The target, a DUF2175 domain-containing protein from Sulfolobaceae: MQMSRPETKWTCDICKNKIYWDELFTFTSKKAVVHYTCFRDKASKTAKIEPAQLEIVLDMLEDELRDITIYKQKINVVKEEEIKKVLEQAEKDAEKNSALLTRVVEKFSGVTE

The starting design, an 81-residue minibinder: SPSEDVAKVAKEIVKVLIADSPDARKKAKKLIKKLLKKYGEDISDAEADILLTRVGFFLPEAPDEESMAKVVNDALLDVLN

Structure prediction before any mutation:
Amino acid sequence: MQMSRPETKWTCDICKNKIYWDELFTFTSKKAVVHYTCFRDKASKTAKIEPAQLEIVLDMLEDELRDITIYKQKINVVKEEEIKKVLEQAEKDAEKNSALLTRVVEKFSGVTE
Amino acid sequence: SPSEDVAKVAKEIVKVLIADSPDARKKAKKLIKKLLKKYGEDISDAEADILLTRVGFFLPEAPDEESMAKVVNDALLDVLN
């Protein structure tokens, strides 16, 4: 008898490979999940502006995505409730910033076309 | 039906996230895992975090609570379908 595998694993919309929790990923305006590296590569190849300008935004996006992971990890080990509140707010801000930067990359590239 | 349960739980999750208590995301993850387990999807804490991150990407763009509930509803249905 085959074991049933959960169908909750995420698949990158660009490369069609599985996304693992320890990888960087973002969510496009088409509500698809993509590896950050796949998103960056395709956005760079389809840039609608000077590539160096787009890469500034992509670098900022990478930093925000890494920060989300860091905040999640630190929130799990912090005991002081006041510090936890600050970190939870920082995580929410990083998610919002990541979404905004992803939209900027989409506007100035053909990554979701 | 699963679609009625998903809609109800999605609205509850929105209220938890809007209240913005120190444990809001922890409570939201518990609601997600309970709902999904009821319908045969036993997801990890890490997978629930991914769903909440997806919600966090889209929730600020929603103009009202019904749109926020749709964001959560769609994320849950993607797992169940």
């Amino acid at each position: 008898m085959q074991m049933s595998r959960p169908e909750t694993k995420w698949t990158c919309d660009i490369c069609k490979n599985k996304i693992y929790w320890d990888e960087l990923f973002t969510f496009t305006s088409k509500k698809a999940v993509v590896h950050y590296t796949c998103f960056r590569d395709k956005a760079s190849k389809t840039a609608k502006i000077e590539p160096a300008q787009l890469e500034i935004v992509l670098d900022m996006l990478e930093d925000e995505l890494r920060d989300i992971t860091i905040y999640k990890q630190k929130i799990n080990v912090v005991k002081e409730e006041e510090i936890k509140k600050v970190l939870e707010q920082a995580e929410k801000d990083a998610e919002k910033n990541s979404a905004l930067l992803t939209r900027v990359v989409e506007k100035f590239s053909g990554v979701t076309e | 039906s699963p679609s009625e349960d998903v809609a109800k739980v999605a609205k509850e999750i929105v209220k938890v996230l809007i209240a913005d208590s120190p444990d809001a995301r922890k409570k939201a993850k518990k609601l997600i895992k309970k709902l999904l387990k009821k319908y045969g999807e036993d997801i990890s804490d890490a997978e629930a975090d991914i769903l909440l991150t997806r919600v966090g990407f889209f929730l600020p763009e929603a103009p009202d609570e019904e749109s926020m509930a749709k964001v959560v509803n769609d994320a849950l249905l993607d797992v169940l379908n």

The binder lays its third helix across a site with two kinds of surface. On one side are the target's aromatic residues Trp10, Trp21, Phe25 and Phe27, in loops and strands. On the other are target helices bearing charged residues such as Lys72, Glu91, Lys92, Glu95 and Arg103. Every structure here, and every gain, loss or tie, is a computational estimate rather than a measurement.

## Round 1: Positions 23, 54 and 61

Does putting arginine in place of the binder's Asp23, tryptophan in place of Arg54 and glutamine in place of Glu61 weaken predicted binding? Yes, greatly.

In the starting design, Asp23 sits in a loop near the target's similarly charged Glu81. On helix 3, Arg54 rests against target Phe27, and Glu61 forms a salt bridge with target Arg103. Neutral glutamine cannot keep that charge pair, but the variant has no reliable modelled placement, so the cause stays open. The starting design remains the running best.

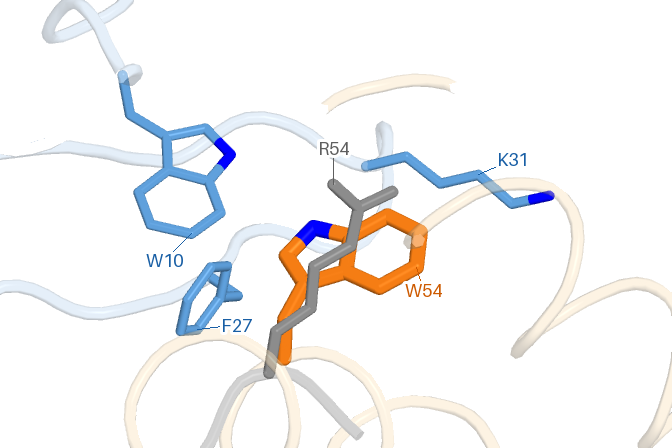
Tryptophan (orange) in place of Arg54 (gray), with target Trp10, Phe27 and Lys31 in blue. Each close-up shows one of several predicted models, with close polar atoms joined by dashes; only those that persist from model to model count as bonds in the text.

## Round 2: Positions 49, 53 and 57

Could leucine in place of Asp49, methionine in place of Thr53 and leucine in place of Phe57 weaken the modelled interaction? Yes, likely by a lot.

Asp49 pairs with target Lys72, Thr53 hydrogen-bonds to target Lys72 and Glu95, and Phe57 nestles among target Thr26, Phe27, Glu95, Ser98 and Ala99. The variant cannot be placed with confidence. Losing the polar groups, the ring or both may be responsible.

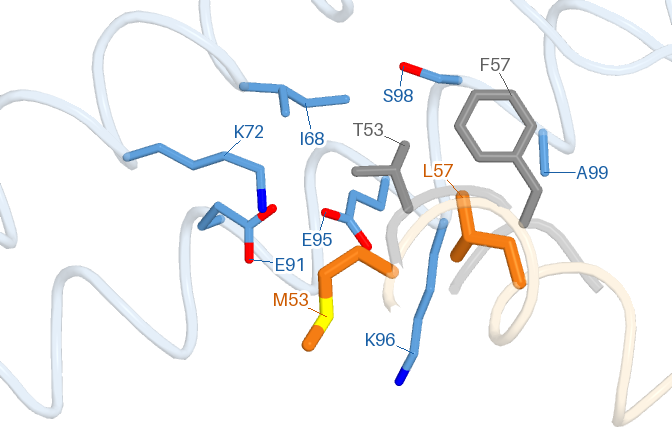
Leucine at 57 and methionine at 53, with target residues including Lys72, Glu95 and Ala99.

## Round 3: Positions 47, 54 and 61

Is a variant with aspartate in place of Glu47, proline in place of Arg54 and aspartate in place of Glu61 predicted to bind better? No, it is predicted to be worse.

Glu47 only grazes target Thr8 and Lys9, while the other two hold the Phe27 and Arg103 contacts. Proline tends to break helices, making it a suspect, but there is no dependable complex to inspect.

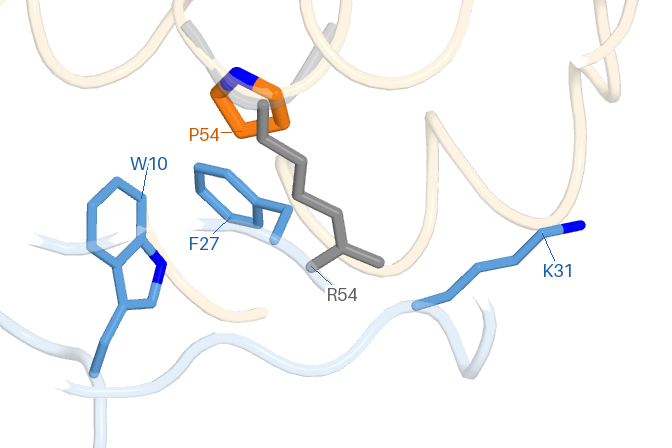
Proline in place of Arg54, with target Trp10, Phe27 and Lys31.

## Round 4: Position 47

Does aspartate in place of Glu47, on its own, weaken predicted binding? No, it strengthens it greatly.

Asp47 settles against target Thr8 and Lys9, hydrogen-bonding to the Lys9 backbone and to Trp10. The charge is unchanged, so a side chain one carbon shorter seems to fit this loop better. Elsewhere, binder Asp23 gains a salt bridge with target Lys84. The previous loss therefore points to position 54, 61 or both. Asp47 is carried forward.

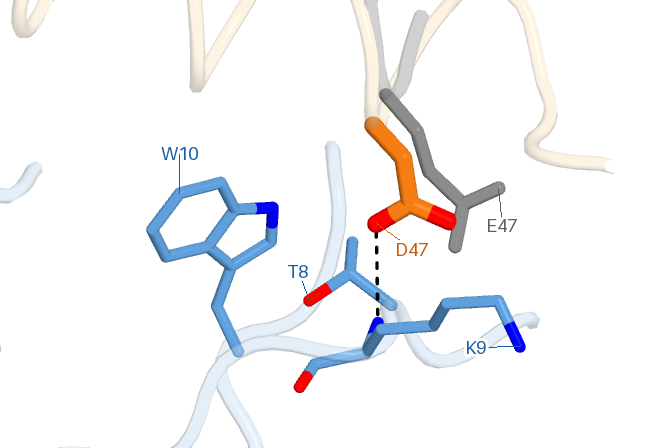
Aspartate in place of Glu47, with target Thr8, Lys9 and Trp10.

## Round 5: Positions 46 and 58

Could serine in place of Ala46 and leucine in place of Phe58 weaken the modelled interaction? Yes, a large drop is expected.

Serine touches target Trp21 as alanine does. Leucine keeps the contact with target Lys31 but loses Phe27, suggesting that ring-against-ring packing matters. Binder Asp23 also loses its new salt bridge, so the damage may be shared.

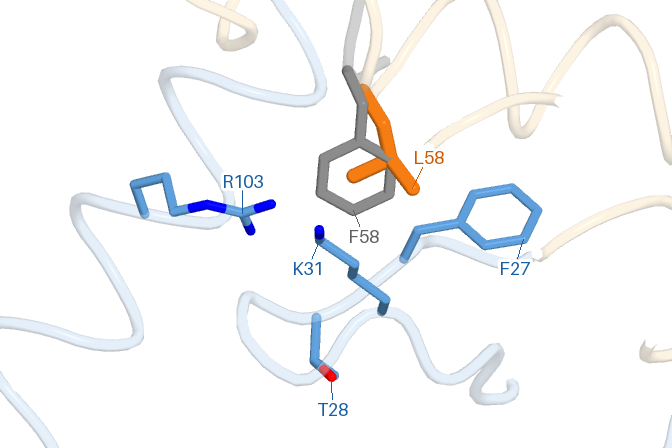
Leucine in place of Phe58, with target Phe27, Thr28, Lys31 and Arg103.

## Round 6: Positions 51 and 61

Is the design predicted to bind better with tyrosine in place of Leu51 and asparagine in place of Glu61? No, much worse.

Leu51 leans on target Trp10, where tyrosine may be too bulky, and asparagine lacks the charge to pair with target Arg103. Both explanations are tentative, since the variant's position on the target is uncertain.

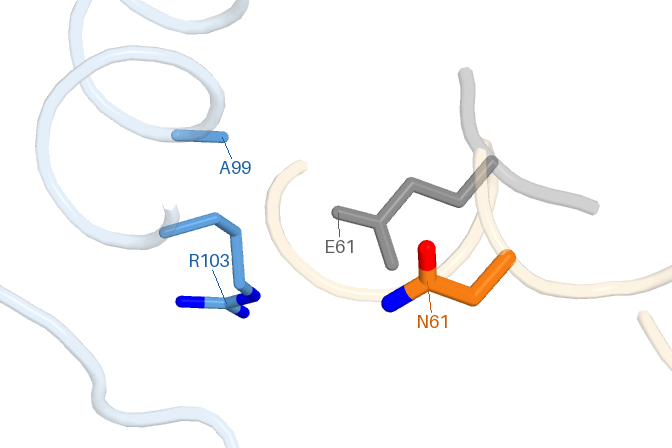
Asparagine in place of Glu61, with target Ala99 and Arg103.

## Round 7: Positions 46, 52 and 57

Do lysine in place of Ala46, asparagine in place of Leu52 and tyrosine in place of Phe57 weaken predicted binding? No, they strengthen it.

Lys46 still touches target Trp21, while Asn52 gives up a faint contact with target Glu95. Tyr57 keeps most of the ring's packing and adds a hydrogen bond to target Thr26. Nearby, binder Ile50 reaches target Phe27, though Thr53 loses its bond to target Lys72. No single mutation can claim the gain, and all three join the running best.

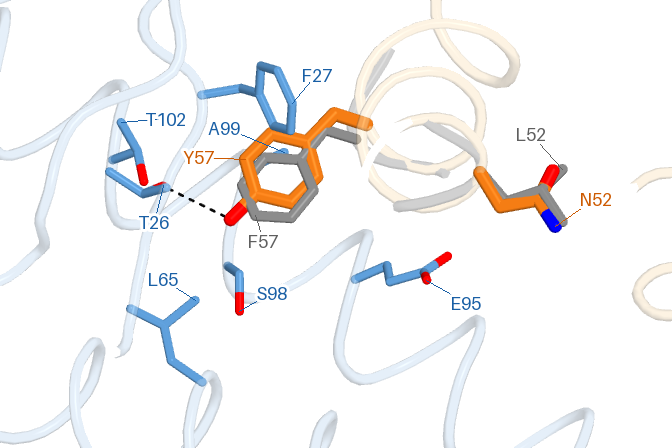
Tyrosine at 57 and asparagine at 52, with target residues including Thr26, Phe27 and Glu95.

## Round 8: Positions 20 and 23

Could serine in place of Asp20 and glutamate in place of Asp23 weaken the modelled interaction? Yes, they likely do.

Of these two loop residues, Glu23 preserves the salt bridge with target Lys84, whereas Ser20 loses the one with target Lys92. That missing charge pair is the more plausible cause.

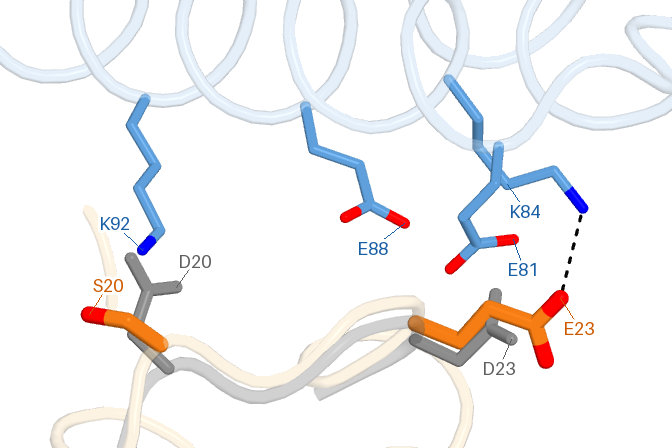
Glutamate at 23 and serine at 20, with target Glu81, Lys84, Glu88 and Lys92.

## Round 9: Positions 25 and 49

Is a variant with glycine in place of Arg25 and glutamine in place of Asp49 predicted to be the better binder? No, it comes out far worse.

In the running best, Arg25 on helix 2 pairs with target Glu95, and Asp49 lies against target Lys72. Glycine may loosen the helix, and glutamine removes a negative charge beside that lysine. No trustworthy placement emerges to settle the matter.

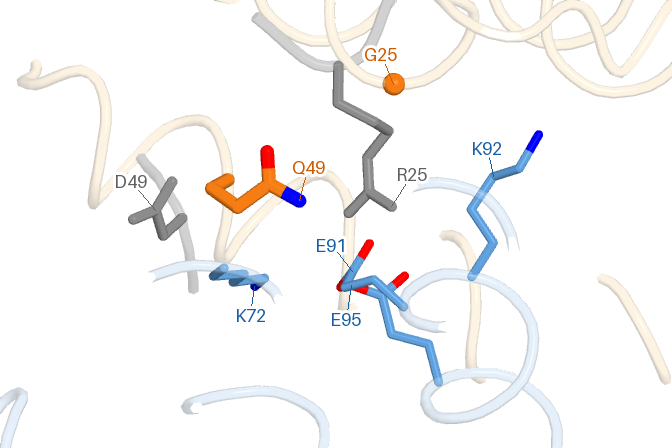
Glycine at 25 and glutamine at 49, with target Lys72, Glu91, Lys92 and Glu95.

## Round 10: Positions 17 and 43

Do arginine in place of Leu17 and tryptophan in place of Ile43 weaken predicted binding? No, they improve it.

Leu17, on helix 1, has no lasting contact, but arginine reaches target Glu95 to form a salt bridge. In the loop before helix 3, Ile43 touches only target Lys9, while tryptophan's broad ring covers Trp10 too. The backbone at binder positions 20 and 21 also gains hydrogen bonds to target Lys92, although Asp23 loses its salt bridge. Either mutation could drive the gain, and both are kept.

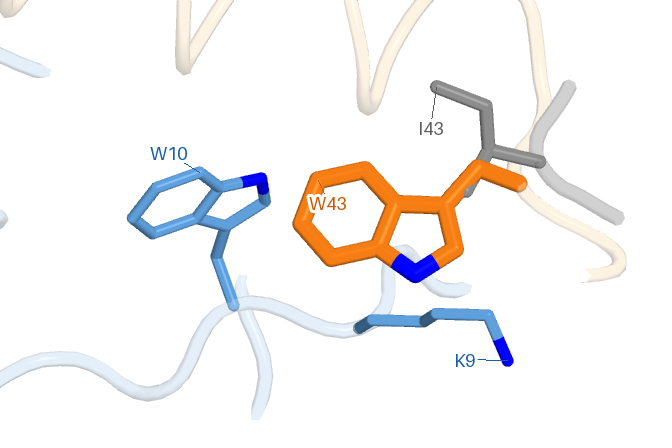
Tryptophan in place of Ile43, with target Lys9 and Trp10.

## Round 11: Positions 17, 46 and 60

Could leucine in place of Arg17, aspartate in place of Lys46 and leucine in place of Pro60 weaken the modelled interaction? Yes, probably severely.

Leu17 forfeits the bridge to target Glu95. Asp46 still touches target Trp21, but lacks lysine's hydrogen bond to that residue's backbone and its contact with target Thr8. Leu60 finds new packing against target Lys96, Ala99 and Leu100, which apparently does not compensate.

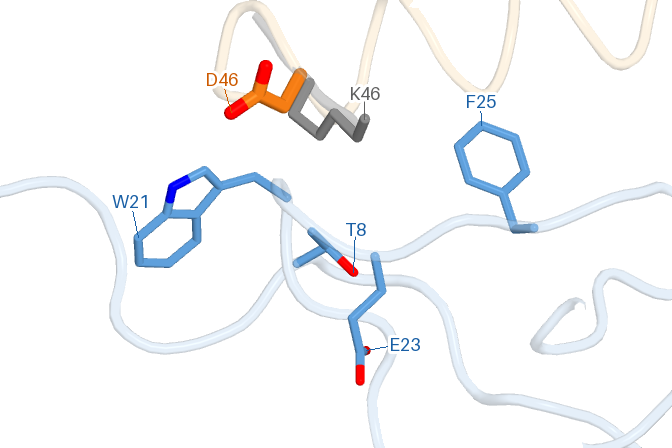
Aspartate in place of Lys46, with target Thr8, Trp21, Glu23 and Phe25.

## Round 12: Position 57

Is phenylalanine in place of Tyr57 predicted to make a better binder? No, the two look comparable.

The hydrogen bond to target Thr26 disappears, but the ring still sits among target Phe27, Glu95, Ser98 and Ala99. The hydroxyl seems dispensable, which suggests that round 7's gain owes more to position 46 or 52. Tyr57 stays.

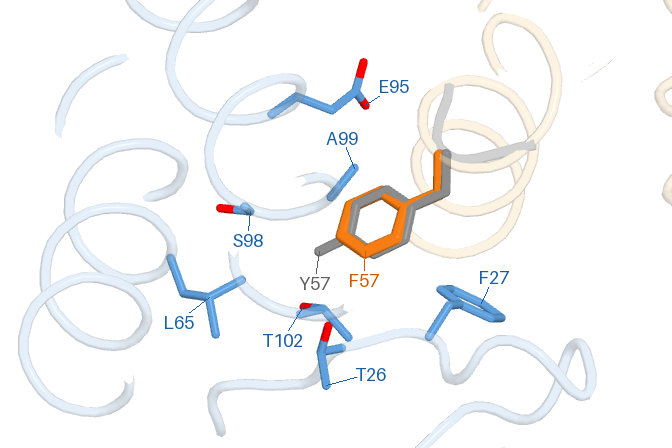
Phenylalanine in place of Tyr57, with target residues including Thr26, Phe27 and Ser98.

## Round 13: Positions 20, 26 and 54

Do glutamate in place of Asp20, glutamine in place of Lys26 and histidine in place of Arg54 weaken predicted binding? Yes, they do.

Glu20 keeps its charge yet only brushes target Lys92, losing both the salt bridge and the backbone hydrogen bond. Gln26, on helix 2, touches target Glu88 without lysine's charge pairing. His54 still meets target Phe27, so the lost bridges are the likelier explanation.

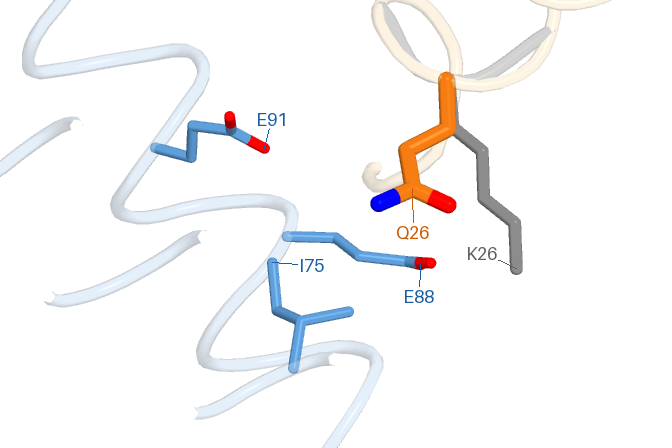
Glutamine in place of Lys26, with target Ile75, Glu88 and Glu91.

## Round 14: Position 58

Could arginine in place of Phe58 weaken the modelled interaction? Yes, it should weaken it sharply.

Phe58 lies among target Phe27, Ser29, Lys31 and Arg103. The variant has no convincing bound arrangement, but arginine would remove the ring and bring a positive charge near two others. This lone mutation supports round 5's hint that the site prefers phenylalanine.

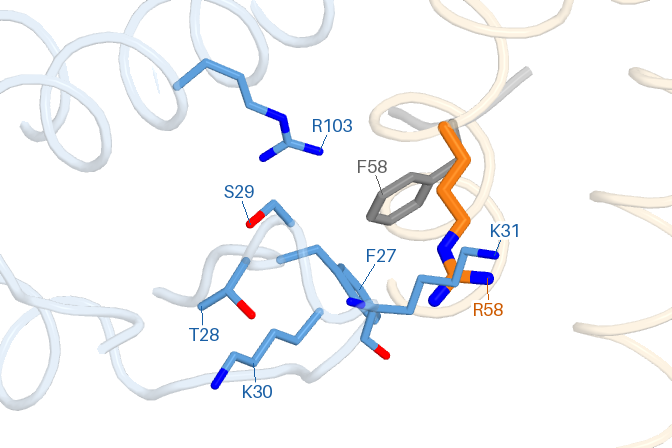
Arginine in place of Phe58, overlaid on the earlier design's pose, with target residues including Phe27, Lys31 and Arg103.

## Round 15: Positions 47 and 51

Is a variant with histidine in place of Asp47 and lysine in place of Leu51 predicted to bind better? No, far worse.

Asp47 grips the target loop from Thr8 to Trp10, and Leu51 covers that same tryptophan. Histidine may disrupt the hydrogen bonds, while lysine puts a charge at a hydrophobic contact. The variant's placement is too uncertain to confirm either.

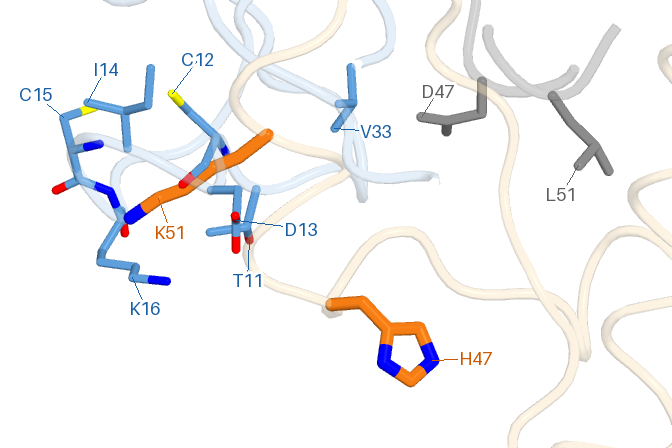
Histidine at 47 and lysine at 51, overlaid on the earlier design's pose, with target residues including Thr11, Asp13 and Val33.

## Round 16: Position 25

Does alanine in place of Arg25 weaken predicted binding? No, it looks essentially unaffected.

Alanine gives up salt bridges with target Glu91 and Glu95, but also removes a positive charge near target Lys72. These effects may offset each other, or binder Arg17 may be partner enough for Glu95. Round 9's loss may thus reflect glycine or Gln49, although that design lacks Arg17. The running best keeps Arg25.

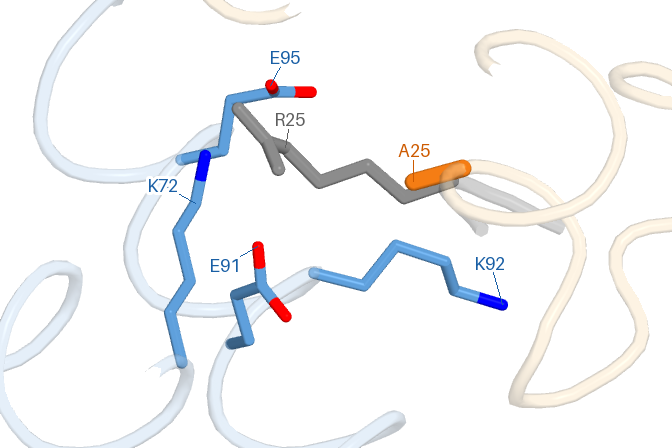
Alanine in place of Arg25, with target Lys72, Glu91, Lys92 and Glu95.

## Round 17: Position 21

Could glutamate in place of Ser21 weaken the modelled interaction? Unlikely; it should stay similar.

Both residues hydrogen-bond to target Lys92 through the binder's loop backbone, so the side chain probably matters little. Ser21 stays.

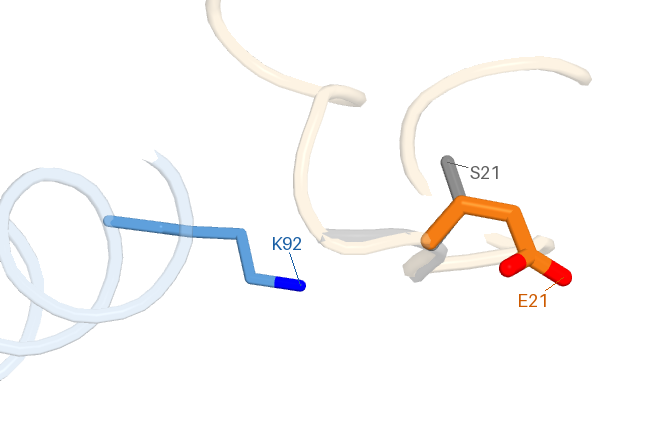
Glutamate in place of Ser21, with target Lys92.

## The resulting design

The overall best comes from round 10 and is predicted to bind far better than the start. It carries Arg17, Trp43, Lys46, Asp47, Asn52 and Tyr57.

Its sequence: SPSEDVAKVAKEIVKVRIADSPDARKKAKKLIKKLLKKYGEDWSDKDADILNTRVGYFLPEAPDEESMAKVVNDALLDVLN

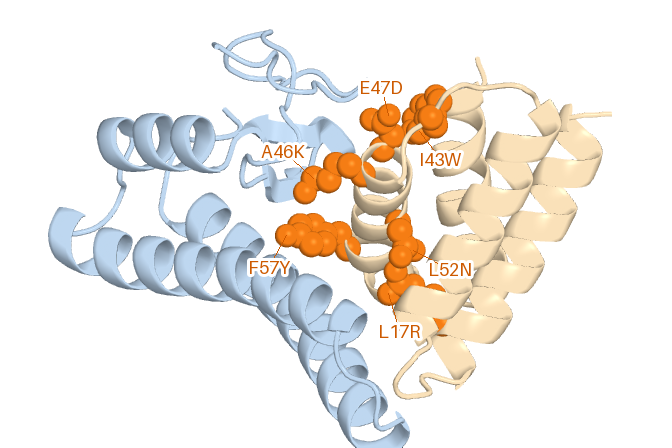
The final complex, with the target in pale blue, the binder in pale orange and side chains that differ from the start as orange spheres.

## What this target wants

The predictions favor a binder whose third helix covers the target's aromatic patch. The clearest preferences, each isolated by a single mutation, are a short aspartate at 47 against the target's Thr8 to Trp10 loop and phenylalanine at 58 against target Phe27. Hydrophobic Ile50 and Leu51 fill out that face, and either phenylalanine or tyrosine serves at 57.

Grouped mutations give softer support to a large ring at 43 and lysine at 46. They also favor complementary charges around the patch: binder Arg17, Asp20, Lys26, Asp49 and Glu61 facing target Glu95, Lys92, Glu88, Lys72 and Arg103, respectively. Position 21 tolerates glutamate, and 25 tolerates alanine.

The predictions argue against glutamate at 47 and arginine at 58. With less certainty, they also disfavor leucine for the rings at 57 and 58, bulk or charge at 51, and proline or glycine replacing helical contact residues.